# Nanobody mutations against a PepSY domain-containing protein

The target is a PepSY domain-containing protein from Mesorhizobium sp. YM1C-6-2.

Target sequence: MTANPAPAQNFCAARAEMVKSLADKFKENPTAVGQIDGSAVIEVFVSEKGSWTILATDTNGQSCVVSAGEGFEFNVAALGEGA

Starting nanobody, numbered sequentially along the chain: QVQLQESGGGLVQAGGSLRLSCAASGSTSSNEATGWYRQAPGKQRELLASILHIGLTKYADSVKDRFTISRDNAKNTVYLQINSLKPEDTAVYYCNSQLLSIGGDGPSYWGQGTQVTVSS

Modelled complex:
Amino acid sequence: MTANPAPAQNFCAARAEMVKSLADKFKENPTAVGQIDGSAVIEVFVSEKGSWTILATDTNGQSCVVSAGEGFEFNVAALGEGA
Amino acid sequence: QVQLQESGGGLVQAGGSLRLSCAASGSTSSNEATGWYRQAPGKQRELLASILHIGLTKYADSVKDRFTISRDNAKNTVYLQINSLKPEDTAVYYCNSQLLSIGGDGPSYWGQGTQVTVSS
């Protein structure tokens, strides 16, 4: 590994560690999951305020933040089904 | 294109504090991780702290008791509060902003750096 990691690499860790951080710091909890062609799992985490984070977790269990933002909304047709 | 401008460096006595600023302009995005680095003469550049726009932070063990990274999203500015400064903290401090990606290898941008000099 390089001696000088890029800033985004600091947001890769074991999945459990990342999940705890999102829940503790931002009240973001897992809301949706998808697979990438057998190589990784994508998970969407959302807070009641609408902040959101997407993690990609590889086959070794390392999760990296792929994207994050605010203003998350469900599709209207999906509302009312519950988490 | 994103431009980063560091400020807030200067000469300070040991035990003092400074707040460094990294202001972003141009084609900015909220989908970035921003890090503060430093490089002393003859040393490798080292990552000190990182922050996401949602406020999640990570620190190098060597500085986590004295340095605090924060951000003001309305100003597109990331701060590094550096406390209890020691002569060995003397370095050029740089910010870097990296676009998030699945592989963790998105493009990044460096600022020009700001000098911090700590006298005894």

All structures and binding outcomes here are computed predictions, with no affinity measurements behind them.

## L56W

The binder's Leu56, in CDR2, rests against target Phe11 and Phe26. With tryptophan here, predicted binding is greatly improved, and this candidate becomes the reference. Trp56 keeps both partners and adds the target's helical Met18, Ser21, Leu22 and Lys25, plus strand residue Val65. Its broad ring probably fills a mostly hydrophobic pocket that leucine only partly occupies.

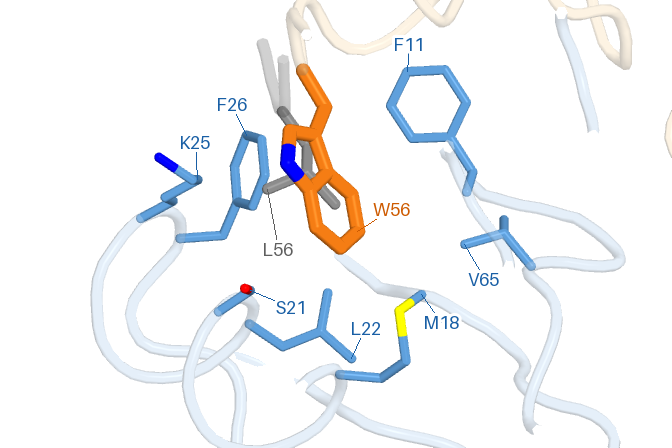
L56W among target Phe11, Met18, Leu22, Phe26 and Val65, with the old side chain gray, the new one orange and target residues blue. Throughout, dashed lines are the polar contacts of just the one model drawn; some don't hold up in repeat predictions, and the text doesn't count them.

## I51P

Ile51, in CDR2, only grazes target Phe11. Proline is predicted to be very harmful, so the reference stays. The candidate cannot be placed reliably on the target, perhaps because proline's constrained backbone and missing amide hydrogen distort the start of CDR2.

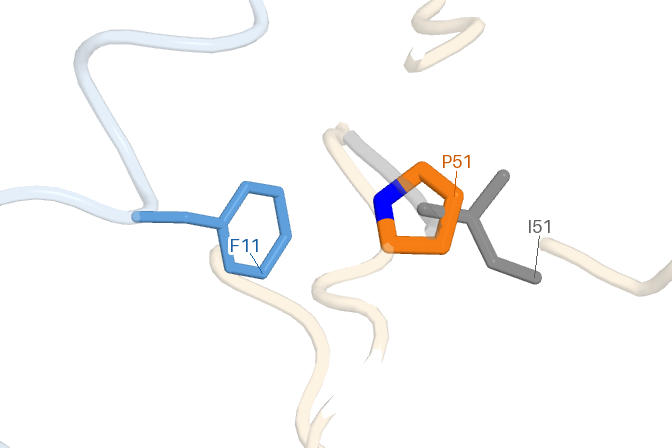
I51P near target Phe11, with the variant overlaid on the earlier pose.

## L52I, I54T and K58M

In CDR2, Leu52 touches target Phe11 and Val65, and Ile54 touches Phe26, Ala68 and Gly69. Lys58 lies against Asn10 and Phe11, hydrogen-bonding to the Asn10 backbone. Predicted binding is improved, and all three mutations join Trp56 in the reference.

Ile52 retains only Phe11 and Thr54 only Ala68, while Met58 meets Phe11 and Met18. The pose shifts: binder Asn31 loses its hold on the target strand, but the binder's Ala33 backbone and Tyr37 gain hydrogen bonds to target Asn10, and Tyr37 also bonds to the Gln9 backbone. These bonds and methionine's greasy surroundings may explain the gain, though no mutation can be credited alone.

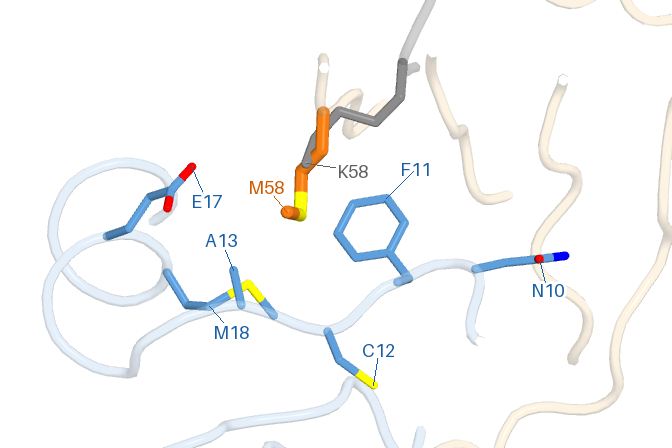
K58M beside target Asn10, Phe11 and Met18.

## G103F

Gly103, in CDR3, brushes target Gln9 and Cys64. Predicted binding is essentially unchanged, and the reference is kept. Phe103 touches target Ala40 and hydrogen-bonds through its backbone to Gln9, so added contacts need not bring a benefit.

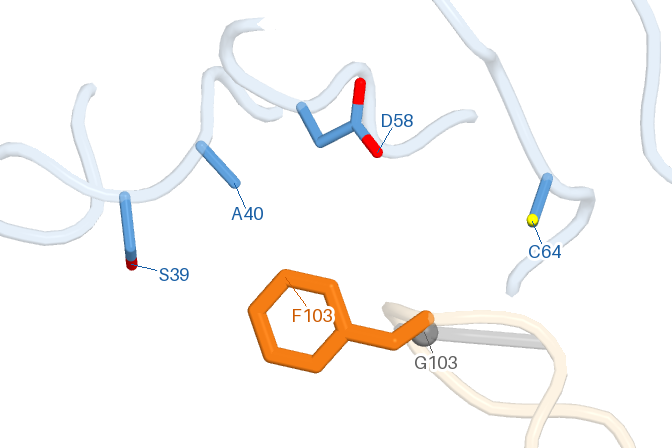
G103F near target Ser39, Ala40, Asp58 and Cys64.

## S101G, G103P and G104N

These CDR3 residues skim the target: Ser101 at Cys64 through Val66, Gly103 at Gln9 and Cys64, and Gly104 at Ala8, Gln9, Cys12 and Cys64. The combination is predicted to be harmful and is dropped. Gly101 forms a backbone hydrogen bond with Val66 and Asn104 touches Cys64, but Pro103 has no lasting partner. Binder Leu100 loses target Val66, and Ala33 loses Phe11, suggesting that a reshaped loop disturbs packing elsewhere.

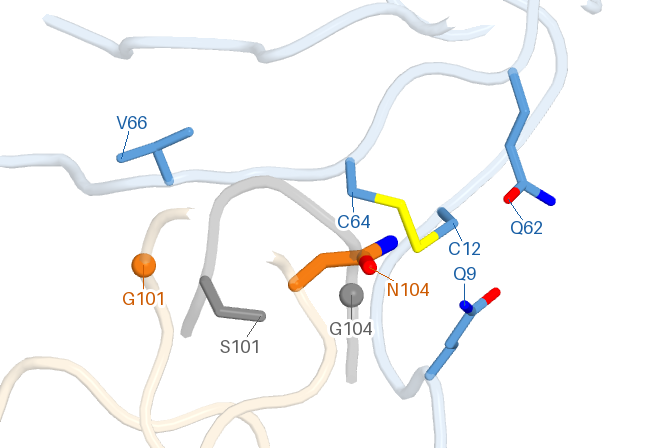
G104N and S101G near target Gln9, Cys12, Cys64 and Val66.

## G35I

Gly35, in CDR1, makes slight contact with target Asn10. Isoleucine sharply reduces predicted binding and is not kept. It touches Asn10 just as faintly, while binder Ala33 loses its Asn10 bond and Phe11 contact, and framework Leu47 loses Asn10. A bulky side chain probably takes up room that Asn10 needs.

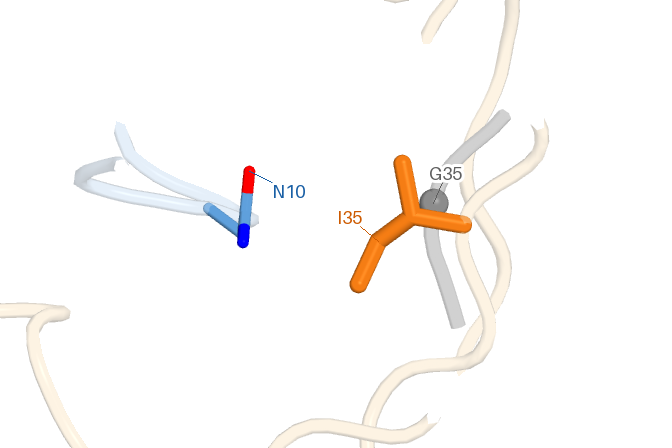
G35I beside target Asn10.

## Q98L

Gln98, in CDR3, lies against target Ala8 and Asn10 and hydrogen-bonds to both backbones. With leucine, predicted binding is reduced, so glutamine stays. Leu98 touches the same residues, but its side chain cannot hydrogen-bond, and binder Ala33 and Tyr37 also lose their bonds to Asn10. The glutamine amide appears to secure this target loop.

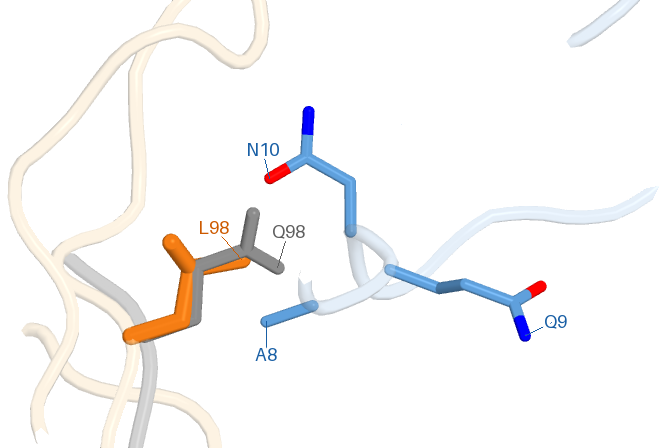
Q98L beside target Ala8, Gln9 and Asn10.

## T28I

Thr28, in CDR1, has no persistent partner on the target. The mutation is predicted to be harmless but no help, and the reference stands. Ile28 is likewise off the interface, which probably explains the indifference.

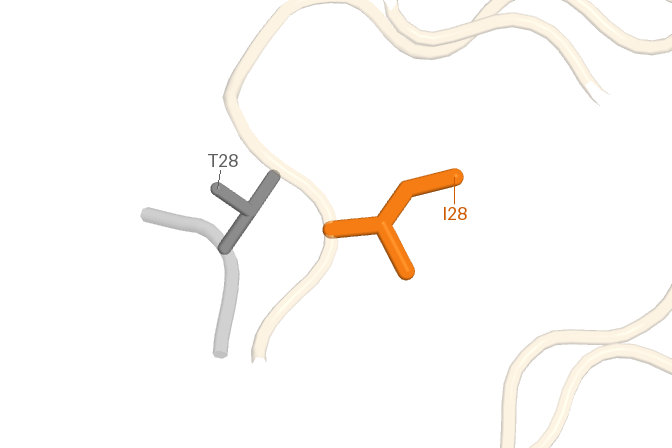
T28I, with no target residue close enough to draw.

## H53K, M58L and Q98K

His53, in CDR2, touches target Ala68 and bonds to its backbone. Met58 contacts Phe11 and Met18, and Gln98 bonds to the Ala8 and Asn10 backbones. Together the mutations reduce predicted binding, and none is retained.

Lys53 leaves the target, while Leu58 keeps methionine's partners and adds Cys12. Lys98 touches Ala8 through Asn10 without glutamine's hydrogen bonds, and binder Ala33 and Tyr37 again lose theirs to Asn10. The resemblance to Q98L points toward position 98, although the other mutations may contribute.

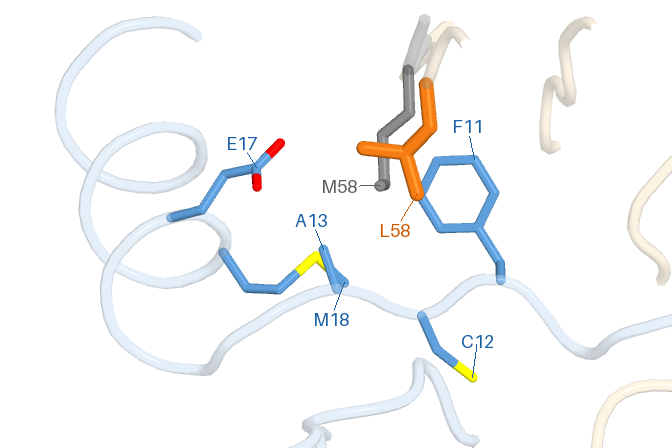
M58L near target Phe11, Cys12 and Met18.

## L100F, G104A and S108D

In CDR3, Leu100 sits against target Val65 and Val66. Gly104 grazes Ala8, Gln9, Cys12 and Cys64, and Ser108 grazes Ala8. This candidate is predicted to bind much more weakly and is set aside. Phe100 extends to Ser67, but Ala104 and Asp108 make no stable contact. Binder Ala33, Tyr37 and Trp56 lose hydrogen bonds to target Asn10, Gln9 and Ser21, respectively, so the whole interface may be seated less well.

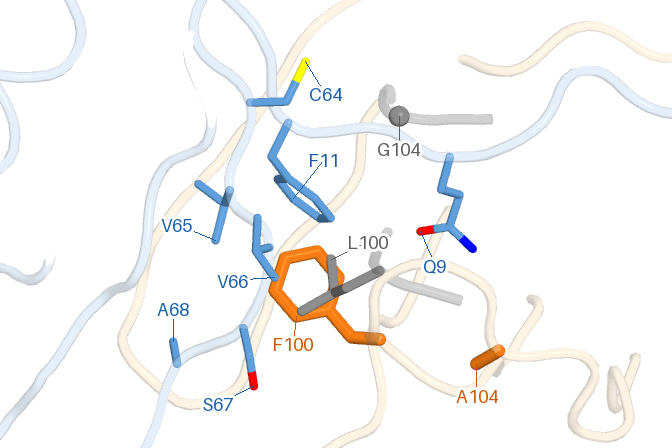
L100F and G104A near target Gln9, Cys64, Val65, Val66 and Ser67.

## W56L

In the current reference, Trp56 contacts target Phe11, Met18, Leu22, Phe26, Thr53, Leu55 and Val65, and hydrogen-bonds to Ser21. Restoring leucine is predicted to be harmful, so tryptophan remains. Leu56 reaches only Phe11, Leu22 and Phe26, and binder Met58 loses target Met18. The pocket seems to favor the larger ring in the shifted pose too.

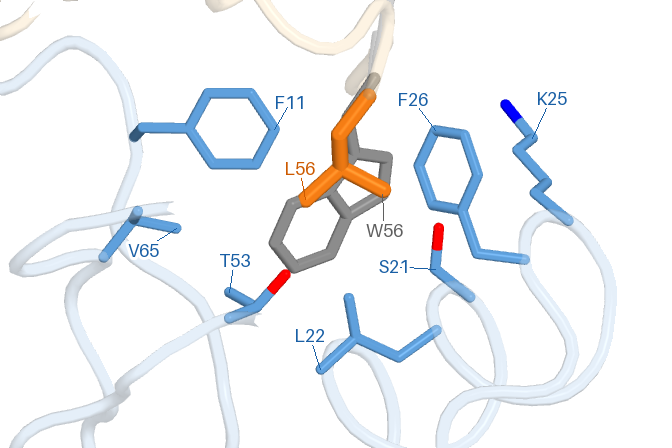
W56L among target Phe11, Ser21, Leu22, Phe26 and Val65.

## A33S

Ala33, in CDR1, touches target Phe11 and bonds through its backbone to Asn10. Serine leaves predicted binding about the same and is not adopted. It keeps the backbone bond and adds a side-chain bond to Asn10, but the Phe11 contact disappears, as does binder Gln98's packing against Asn10. Gains and losses plausibly cancel.

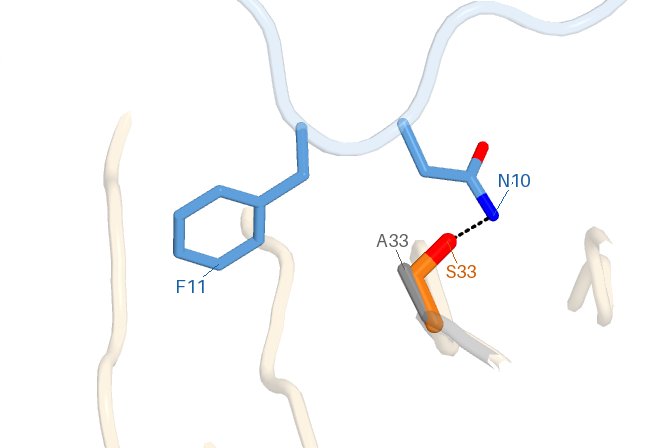
A33S beside target Asn10 and Phe11.

## G35F, N96G and G106Y

Gly35 lightly touches target Asn10. In CDR3, Asn96 bonds to Asn10 through both backbone and side chain, while Gly106 has no regular partner. Predicted binding is strongly reduced, leaving the reference in place. Phe35 meets target Ala8 and Asn10, and Tyr106 meets Pro7, but Gly96 loses contact. Binder Ala33 and Tyr37 also lose their bonds to this loop. Crowding at position 35 and removal of the Asn96 amide could both be responsible.

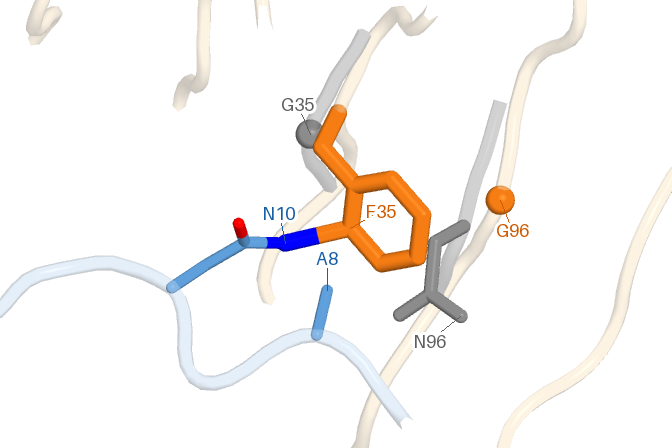
G35F and N96G beside target Ala8 and Asn10.

## N31Y, W56M and I102W

Asn31, in CDR1, brushes target Val66 and Ser67, and Trp56 fills the pocket by Phe11. Ile102, in CDR3, contacts target Ile36, Ile42 and Ala56. The set is predicted to be very harmful and is discarded. Tyr31 only grazes Ser67, and Trp102 trades Ile42 for Ala40 and Val66. Met56, like leucine, reaches just Phe11, Leu22 and Phe26, so an underfilled pocket probably accounts for part of the loss.

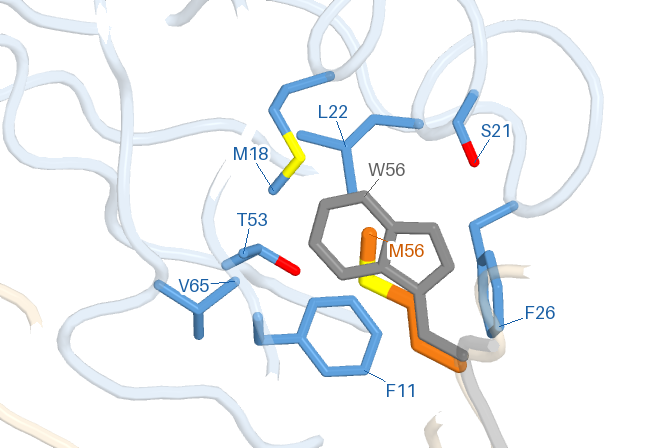
W56M among target Phe11, Met18, Ser21, Leu22 and Phe26.

## G35L, H53W and I102V

Gly35 skims target Asn10, His53 bonds to the Ala68 backbone, and Ile102 lies against Ile36, Ile42 and Ala56. Predicted binding is greatly reduced, and the reference holds. Trp53 preserves the Ala68 bond and adds Gly69, while Val102 loses Ile42. Leu35 presses against Asn10, to which binder Ala33 and Ser50 lose their hydrogen bonds. This fits crowding at position 35, though only G35I tests that site alone.

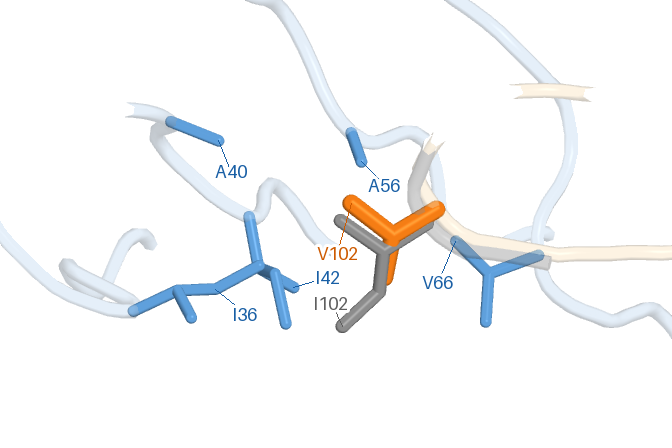
I102V near target Ile36, Ile42 and Ala56.

## M58W

Met58 nestles against target Phe11 and Met18. With tryptophan, predicted binding is reduced, so methionine is retained. Trp58 keeps Phe11, touches Ala13 and hydrogen-bonds to Glu17, but gives up Met18. A flexible chain may fit this edge of the pocket better than a rigid ring.

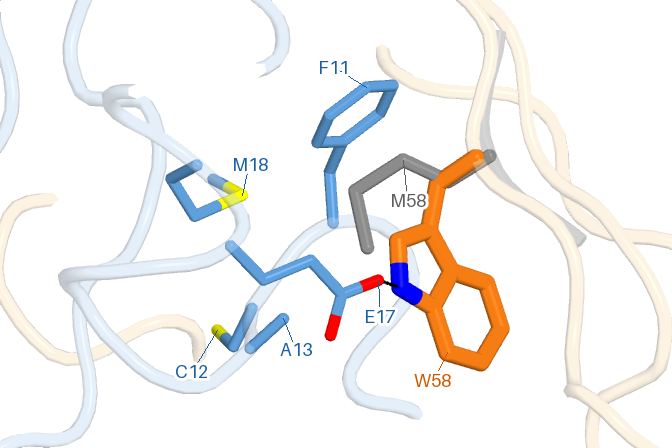
M58W near target Phe11, Ala13, Glu17 and Met18.

## What this target wants from a binder

The best design carries L52I, I54T, L56W and K58M. Its modelled interface is confident, and its predicted binding is far better than the starting nanobody's.

Final sequence: QVQLQESGGGLVQAGGSLRLSCAASGSTSSNEATGWYRQAPGKQRELLASIIHTGWTMYADSVKDRFTISRDNAKNTVYLQINSLKPEDTAVYYCNSQLLSIGGDGPSYWGQGTQVTVSS

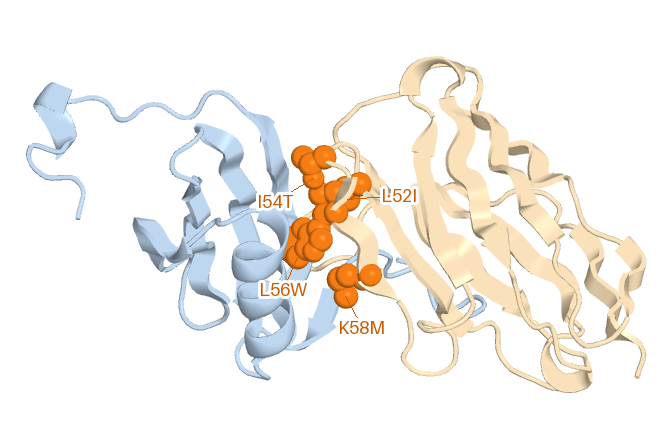
The final complex, with the target pale blue, the binder pale orange and side chains that differ from the start as orange spheres.

The predictions most clearly favor a large aromatic residue at binder position 56, where tryptophan spans target Phe11, the helix from Met18 to Phe26 and the neighboring strands. Beside it, flexible, hydrophobic Met58 covers target Phe11 and Met18.

They also favor polar partners for the target's Ala8 to Asn10 loop. Binder Tyr37, Ser50, Asn96, Gln98 and the Ala33 backbone supply the hydrogen bonds, and Gly35 appears to leave the necessary room. Binder Leu100 and Ile102 provide aliphatic packing against target Val65, Val66, Ile36, Ile42 and Ala56, while His53 bonds to Ala68, though none of these binder positions is tested alone.

The predictions argue against bulk at binder position 35, proline at 51, smaller side chains at 56, tryptophan at 58 and loss of the amide at 98. The substitutions tried singly at 28, 33 and 103 are tolerated without benefit. New contacts are not favored when they come at the expense of the hydrogen bonds around target Asn10.